# Substitutions in an antibody Fv against a cyanobacterial NUDIX protein

The target was a NUDIX domain-containing protein from Cyanobacteriota, possibly one domain of it. The modelled site spanned a helix, its flanking loops and neighbouring strands.

Target sequence: MSVEVALAMLQRDGRWLMQLRDEIPSIVAPGCWGLFGGHLDPGETPHQALRRELLEEIGWQPATLELVMVHHIPRRTAHVFQAPLSVPLDQLQLLEGQAMALVSAEELLTGSIWSTHLRSERPLADGLLEVMQQLLSPVAKPS

Starting Fv: VH: QVQLVQSGAEVKKPGASVKVSCKAFGYTFILYYIHWVRQAPGQGLEWVGWISPDIGKTNYAQKFQGRVTMTRDTSISTAYMELSRLRSDDTAVYYCARESLTDGALDIWGQGTMVTVSS VL: DIQMTQSPSSVSASVGDRVTIACRASESINNWLNWYQQRPGKAPQLLIYAASNLESGVPSRFSGSGSGTDFTLTINSLQPEDFATYYCQQDLRSPWTFGGGTKLEIK

This is the structural model for those sequences.
């Protein structure tokens, strides 16, 4: 049975909210940029999980979510949702991760994002560039 | 149009089983969780459980654990709910309903299937 | 499990009236509360999701409010088709639970 995760692409002012993950060797993609979200708890649907994770991680949740991609790979299914970030960044509480930033599509598609917090470039979490390429390409979005 | 169409009414004796079907039209079946909700005559709504049609994962209300089995056939976009060891208080209309991907609410409901359990 | 309590259990009202139906959760559910309408002999239909958002195609005379534990459905200027039973339902976590329903009858 594959592990299920729910992930949020939160957009504000033409940019997407990204999380710089903690430098903990035991977590997935330590010190890399990722999306807010996480694993489904027992009995949760992807929508429930994402609402819970957003509240836990940034103290905020959108009123609605739009599923934009289901990404199947061996051992993992990622349910990727999109929603507007209806509040400015300074009204969020970063409760998990070492930093967050609003990042343009152009920068995301390079696969590496400057961190003011670390004063260095940090990569996207492994596999995330492929997801961003599919969703942010000007040609089409998955249906 | 987007709809869920259920199988017809069933009359069963105590101790028997019933299997209700729910066929989806007009949308991508595997993307949406299907819930089952029942309503005894003159009573309110009671959640039975859900199934993920994509992977077949299920979650059942404790009251039905061990008596209910939810399955699906993705090739015909159909979900099923089977309830065993029926008793008279299982008499109800059984609904399937789709969980909306945008808001998590049950946005599309089947027409209901009356299951009558009598000796 | 999260218990949902609706009041009143029934309301008698006339076409054109304003009606308010209350729903209380046994613990905070933030805004994760839905309202459904069930006309006699029919399946329930979604009216409002996330406490206050109207489902597409639902008339603007319906509105929802509340957060935390206390929620309200309001129907302004009742129409003949609004005489039905109304259910609240939480979708914060499994098991999904419904209020006991409020039957709105013509006076």
């Amino acid at each position: 049975m594959s592990v299920e995760v729910a992930l949020a692409m939160l957009q504000r002012d033409g940019r997407w909210l990204m999380q710089l993950r903690d430098e903990i060797p035991s977590i997935v993609a330590p010190g890399c940029w990722g999306l807010f979200g996480g694993h489904l708890d027992p009995g949760e649907t992807p929508h429930q999980a994402l609402r819970r994770e957003l509240l836990e991680e940034i103290g905020w949740q959108p009123a609605t979510l739009e599923l934009v991609m289901v990404h199947h790979i061996p051992r993992r299914t990622a349910h990727v949702f999109q929603a507007p970030l209806s509040v400015p960044l300074d009204q969020l509480q970063l409760l998990e991760g070492q930093a967050m930033a609003l990042v343009s599509a152009e920068e995301l598609l390079t696969g590496s994002i400057w961190s003011t917090h670390l004063r260095s470039e940090r990569p996207l979490a492994d596999g995330l560039l492929e997801v961003m390429q599919q969703l942010l390409s000007p040609v089409a979005k998955p249906s | 149009q987007v709809q869920l169409v259920q199988s017809g009414a069933e009359v069963k004796k105590p101790g028997a089983s019933v299997k209700v079907s729910c066929k989806a039209f007009g949308y991508t079946f595997i993307l949406y969780y299907i819930h089952w909700v029942r309503q005894a005559p003159g009573q309110g709504l009671e959640w039975v459980g859900w199934i993920s049609p994509d992977i077949g994962k299920t979650n059942y209300a404790q009251k039905f654990q061990g008596r209910v089995t939810m399955t699906r056939d993705t090739s015909i976009s159909t979900a099923y709910m089977e309830l065993s060891r029926l008793r008279s208080d299982d008499t109800a209309v059984y609904y399937c309903a789709r969980e909306s991907l945008t808001d998590g609410a049950l946005d599309i409901w089947g027409q209901g299937t009356m299951v009558t359990v009598s000796s | 499990d999260i218990q949902m309590t609706q009041s009143p259990s029934s309301v008698s009202a006339s076409v054109g009236d304003r009606v308010t139906i209350a729903c209380r959760a046994s613990e905070s559910i933030n805004n994760w509360l839905n309202w459904y309408q069930q006309r006699p002999g029919k399946a329930p239909q979604l009216l409002i999701y996330a406490a206050s958002n109207l489902e597409s195609g639902v008339p603007s005379r319906f509105s929802g409010s509340g957060s935390g534990t206390d929620f309200t459905l309001t129907i302004n200027s009742l129409q003949p088709e609004d005489f039905a039973t109304y259910y609240c339902q939480q979708d914060l976590r499994s098991p999904w639970t419904f209020g006991g329903g409020t039957k709105l009858e013509i006076k």

All structures and changes in binding came from computational prediction, and none was measured experimentally. Numbering runs sequentially along each chain. Each design was compared with the parent sequence, meaning the best one up to that point.

## Design 1: heavy-chain S100T

Heavy-chain S100, in CDR-H3, only grazed target H47. The model suggested that threonine left affinity lower than before, so serine stayed. No reliable pose emerged, and such a faint original contact did not explain the loss.

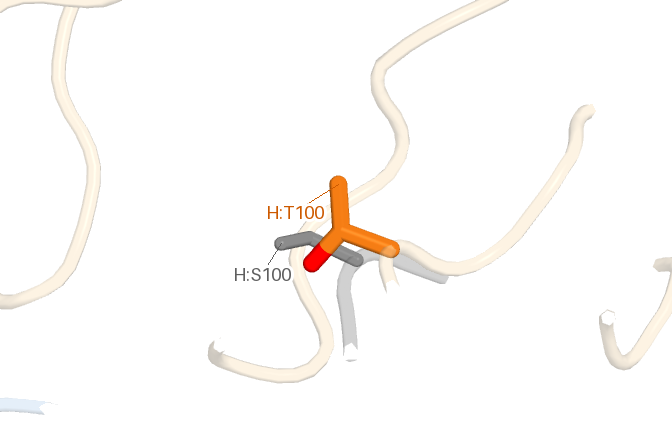
Heavy-chain S100T, with the old side chain gray and the new one orange; target residues, blue in other close-ups, are too distant to appear. Throughout, dashed lines are the polar contacts of just the one model drawn; a bond that most other predictions lack is treated as absent in the text.

## Design 2: heavy-chain T102D

Heavy-chain T102 made a backbone-to-backbone hydrogen bond with target L65. When aspartate was modelled there, the complex was destabilized, and the substitution was dropped. The pose was uncertain, but repulsion from nearby target E66 was a plausible cause.

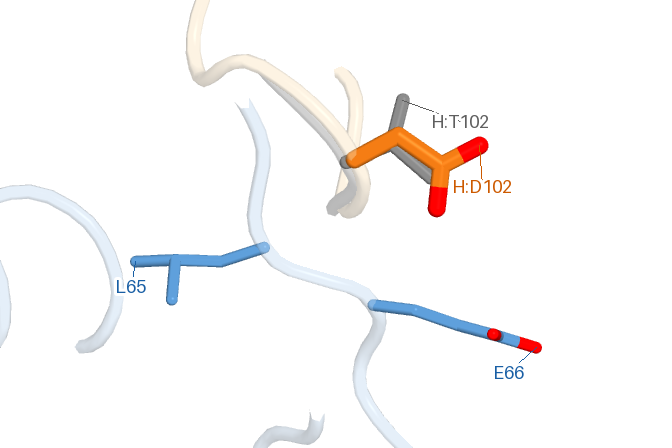
Heavy-chain T102D beside target L65 and E66.

## Design 3: heavy-chain D54Y + light-chain W32Q + L92Q

Heavy-chain D54 hydrogen-bonded to target H72. Light-chain W32 lay against target R51 and Q61, hydrogen-bonding to the latter, while the light-chain L92 backbone bonded to target Q48. The modelled variant was seemingly a weaker binder and was set aside. It had no dependable pose. Losing the broad tryptophan ring may have mattered, but its effect was not isolated.

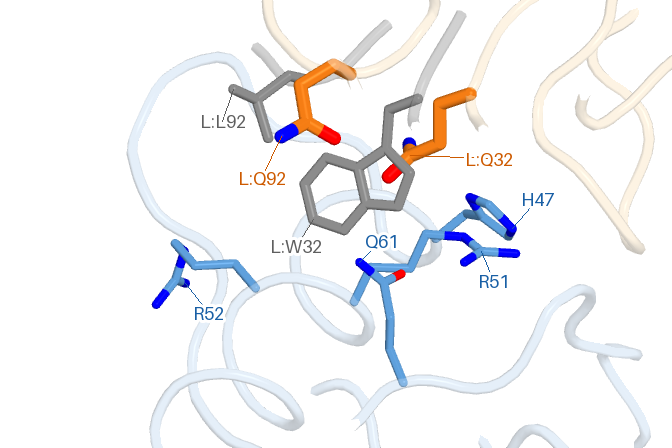
Light-chain W32Q + L92Q with target H47, R51, R52 and Q61.

## Design 4: heavy-chain W50S + T102R + light-chain L92R

Heavy-chain W50 rested on target G43 and T45, while heavy-chain T102 and light-chain L92 made backbone bonds to target L65 and Q48, respectively. The model suggested lower affinity, and the parent sequence stood. The new contacts were unresolved, though serine probably could not cover the surface that tryptophan had.

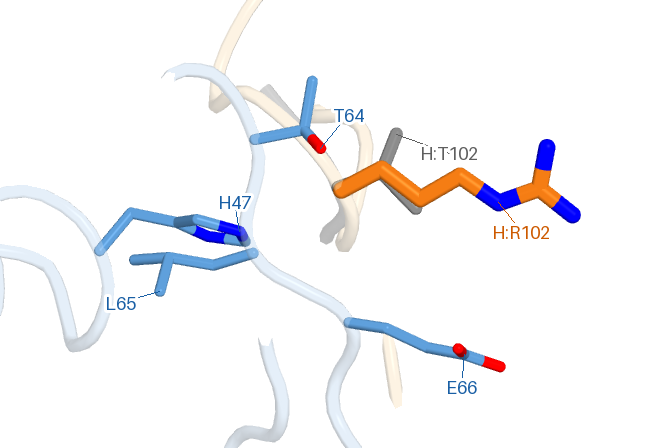
Heavy-chain T102R with target H47, T64, L65 and E66.

## Design 5: light-chain D91P

Light-chain D91, in CDR-L3, formed a salt bridge with target R51 and backbone hydrogen bonds to target Q48 and R51. With proline, the modelled complex was destabilized, so aspartate remained. No trustworthy pose resulted. Proline removes the charge and constrains the backbone, and either could have been responsible.

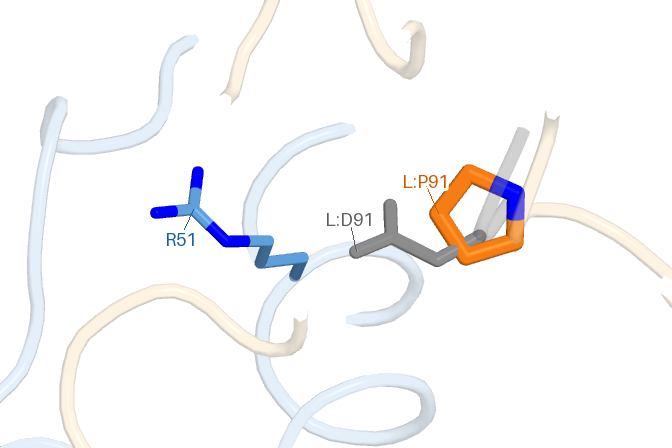
Light-chain D91P beside target R51.

## Design 6: heavy-chain E99D + light-chain W32Y + L92R

Heavy-chain E99 touched and hydrogen-bonded to target T45. Light-chain W32 contacted target R51 and Q61, and light-chain L92 bonded to target Q48. The variant was predicted to bind more weakly and was not kept. Its placement was uncertain; the shorter acid or smaller ring may have fallen short of its partners.

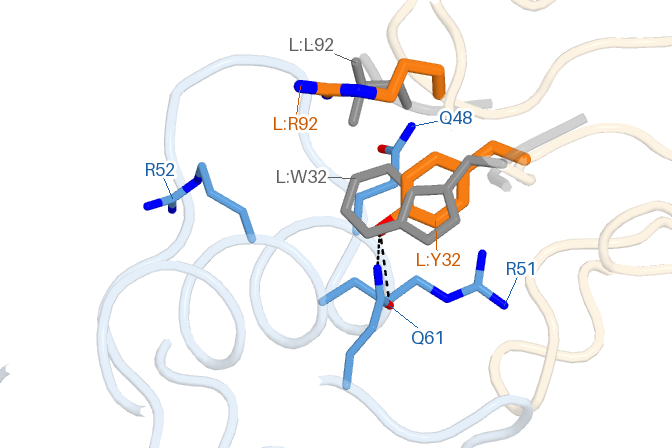
Light-chain W32Y + L92R with target Q48, R51, R52 and Q61.

## Design 7: heavy-chain T102I + D103T

Heavy-chain T102 offered only its backbone bond to target L65, and heavy-chain D103 brushed target H47 and R51. The model suggested that the pair left affinity higher than before, and this became the parent sequence.

The isoleucine kept that bond, added a backbone bond to target H47 and nestled against target T64 and E66. The new threonine made little contact. Added nonpolar packing probably helped, although this design could not separate the two substitutions.

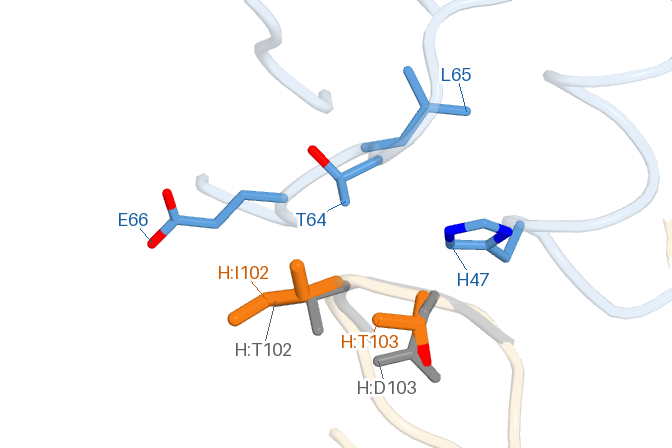
Heavy-chain T102I + D103T with target H47, T64, L65 and E66.

## Design 8: light-chain N31K

Light-chain N31, in CDR-L1, scarcely reached target Q61. When lysine was modelled, the complex was stabilized, and the substitution was carried forward. Lysine hydrogen-bonded to the backbone of target Q61, probably thanks to its longer reach. Light-chain W32 also gained contact with target A63, and the heavy-chain T103 backbone bonded to target R51.

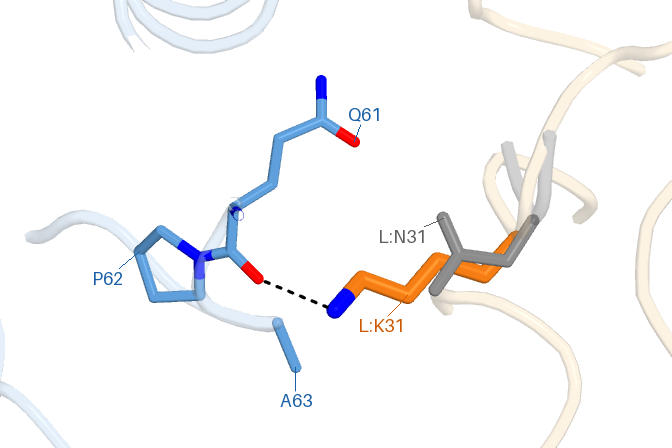
Light-chain N31K with target Q61, P62 and A63.

## Design 9: heavy-chain I102T

Heavy-chain I102 lay against target T64 and E66, with backbone bonds to target H47 and L65. The modelled reversion was seemingly a weaker binder, so isoleucine stayed.

Threonine kept both bonds but lost the packing. A backbone bond between heavy-chain L101 and target L67 also disappeared, as did the contact of light-chain W32 with target A63. This implied that the isoleucine side chain itself contributed, perhaps by steadying the loop.

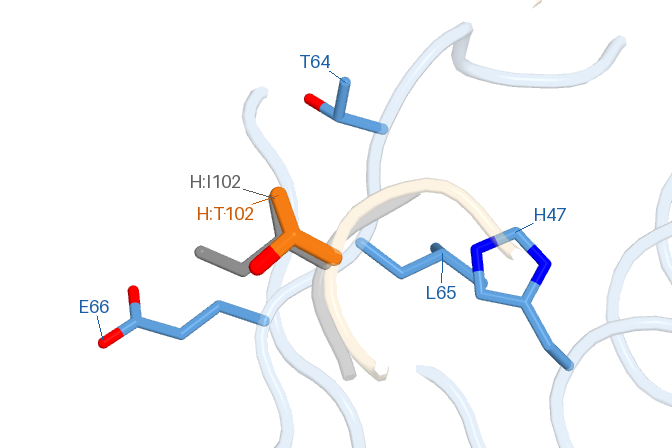
Heavy-chain I102T with target H47, T64, L65 and E66.

## Design 10: heavy-chain I55L + L101N + light-chain N30L

Heavy-chain I55 skimmed target E4, heavy-chain L101 touched target L67 and paired with its backbone, and light-chain N30 hydrogen-bonded to target Q61. The model suggested far higher affinity, and all three substitutions entered the parent sequence.

Heavy-chain L55 now sat against target E4, and heavy-chain N101 preserved both interactions with target L67. Light-chain L30 gave up the hydrogen bond, only grazing target L55 and Q61. A closer fit at target E4 may have helped, but the contacts did not account for so large a gain.

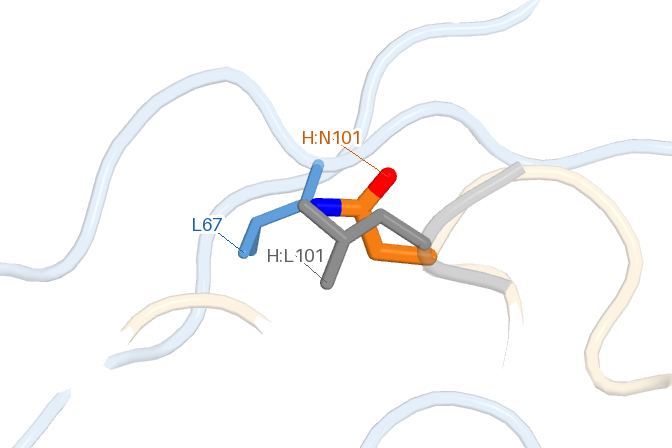
Heavy-chain L101N beside target L67.

## Design 11: heavy-chain L55F + G104K

Heavy-chain L55 leaned on target E4, and heavy-chain G104 lay just within reach of target H47 and R51. When the pair was modelled, the complex was greatly destabilized, and both were discarded. There was no reliable pose. Phenylalanine may have been too bulky, or lysine may have brought crowding and positive charge near target R51.

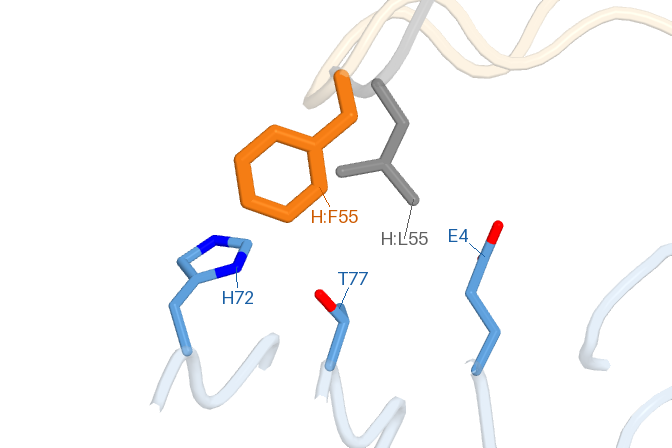
Heavy-chain L55F with target E4, H72 and T77.

## Design 12: heavy-chain L55I + light-chain Y49W + D91Q

Heavy-chain L55 contacted target E4, light-chain framework residue Y49 touched target T64, and light-chain D91 held target Q48 and R51. The modelled variant was seemingly a far weaker binder, leaving the parent sequence unchanged.

The first two positions kept their contacts, but light-chain Q91 retained only the backbone bond to target Q48. Light-chain K31, W32 and W96 lost contacts with target Q61, A63 and T45, respectively, while light-chain S94 gained a bond to the target G43 backbone. The missing salt bridge was a likely contributor, consistent with design 5.

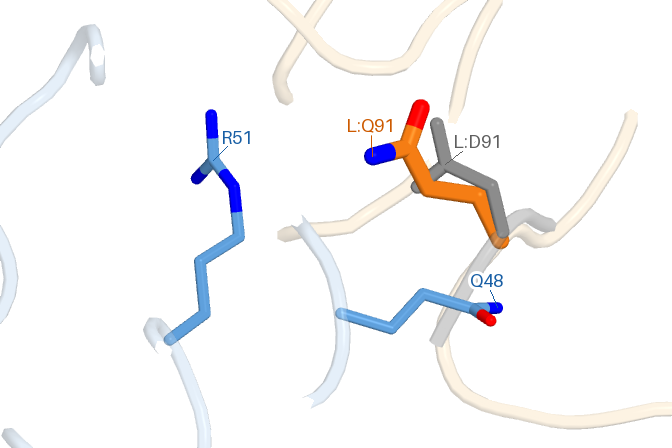
Light-chain D91Q with target Q48 and R51.

## Design 13: heavy-chain T103A + light-chain W96P

The heavy-chain T103 backbone bonded to target R51, and light-chain W96 covered target T45 and Q48. The model suggested that affinity fell, and neither substitution was kept.

Alanine preserved the backbone bond, whereas proline made no consistent contact, pointing to the lost ring as the likelier cause. Light-chain K31 gained a bond to the target P62 backbone, and light-chain W32 lost touch with target A63.

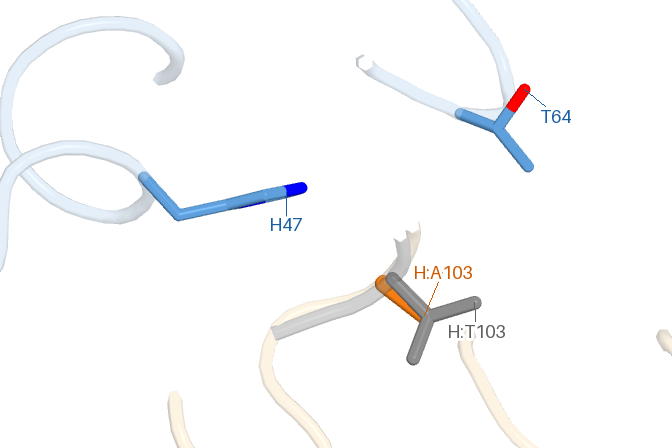
Heavy-chain T103A with target H47 and T64.

## Design 14: heavy-chain W50R + I102L + G104Y

Heavy-chain W50 covered target G43 and T45, heavy-chain I102 engaged target H47 and T64 through E66, and heavy-chain G104 grazed target H47 and R51. The modelled complex was greatly destabilized, and the parent sequence was retained. Without a dependable pose the cause stayed open, though tyrosine may not have fitted where glycine had.

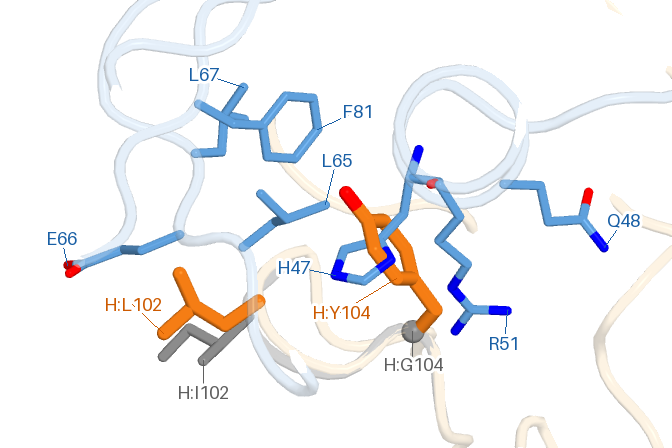
Heavy-chain G104Y + I102L, laid onto the parent sequence's pose, with target residues including H47, R51, L65 and F81.

## The resulting sequence

Design 10 was best overall, with far better predicted binding than the start and a confidently modelled interface. It carried heavy-chain I55L + L101N + T102I + D103T and light-chain N30L + N31K.

Final Fv: VH: QVQLVQSGAEVKKPGASVKVSCKAFGYTFILYYIHWVRQAPGQGLEWVGWISPDLGKTNYAQKFQGRVTMTRDTSISTAYMELSRLRSDDTAVYYCARESNITGALDIWGQGTMVTVSS VL: DIQMTQSPSSVSASVGDRVTIACRASESILKWLNWYQQRPGKAPQLLIYAASNLESGVPSRFSGSGSGTDFTLTINSLQPEDFATYYCQQDLRSPWTFGGGTKLEIK

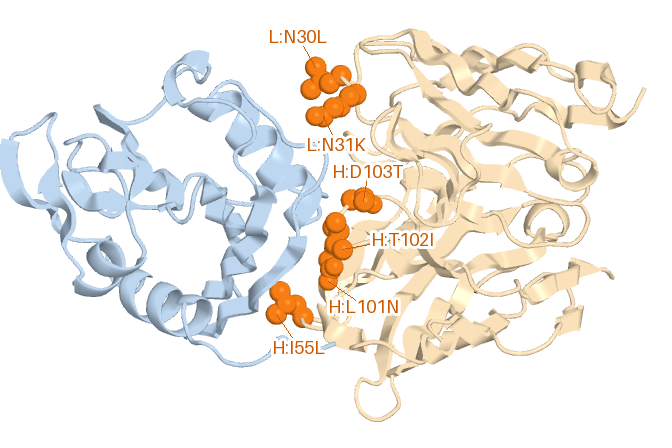
The whole final complex, with the target pale blue, the Fv pale orange and side chains that differ from the start as orange spheres.

## What this target wants from a binder

The predictions favored backbone pairing of heavy-chain positions 101 and 102 with target L67 and L65, with isoleucine at heavy-chain 102 adding packing. They also favored an acid at light-chain 91 facing target R51 and lysine at light-chain 31 reaching the target Q61 backbone. Leucine at heavy-chain 55, against target E4, was supported only as part of a group.

Aromatic rings carried much of the remaining modelled interface: heavy-chain Y33 and W50 and light-chain W96 around target T45, and light-chain W32 over target R51 and Q61. Heavy-chain D54, K57 and E99 supplied polar partners for target H72, E4 and T45, respectively.

Single substitutions argued against threonine at heavy-chain 100, aspartate or threonine at heavy-chain 102, and proline at light-chain 91. Less certainly, because these came in combinations, the predictions disfavored replacing the interface tryptophans or putting a large side chain at heavy-chain G104.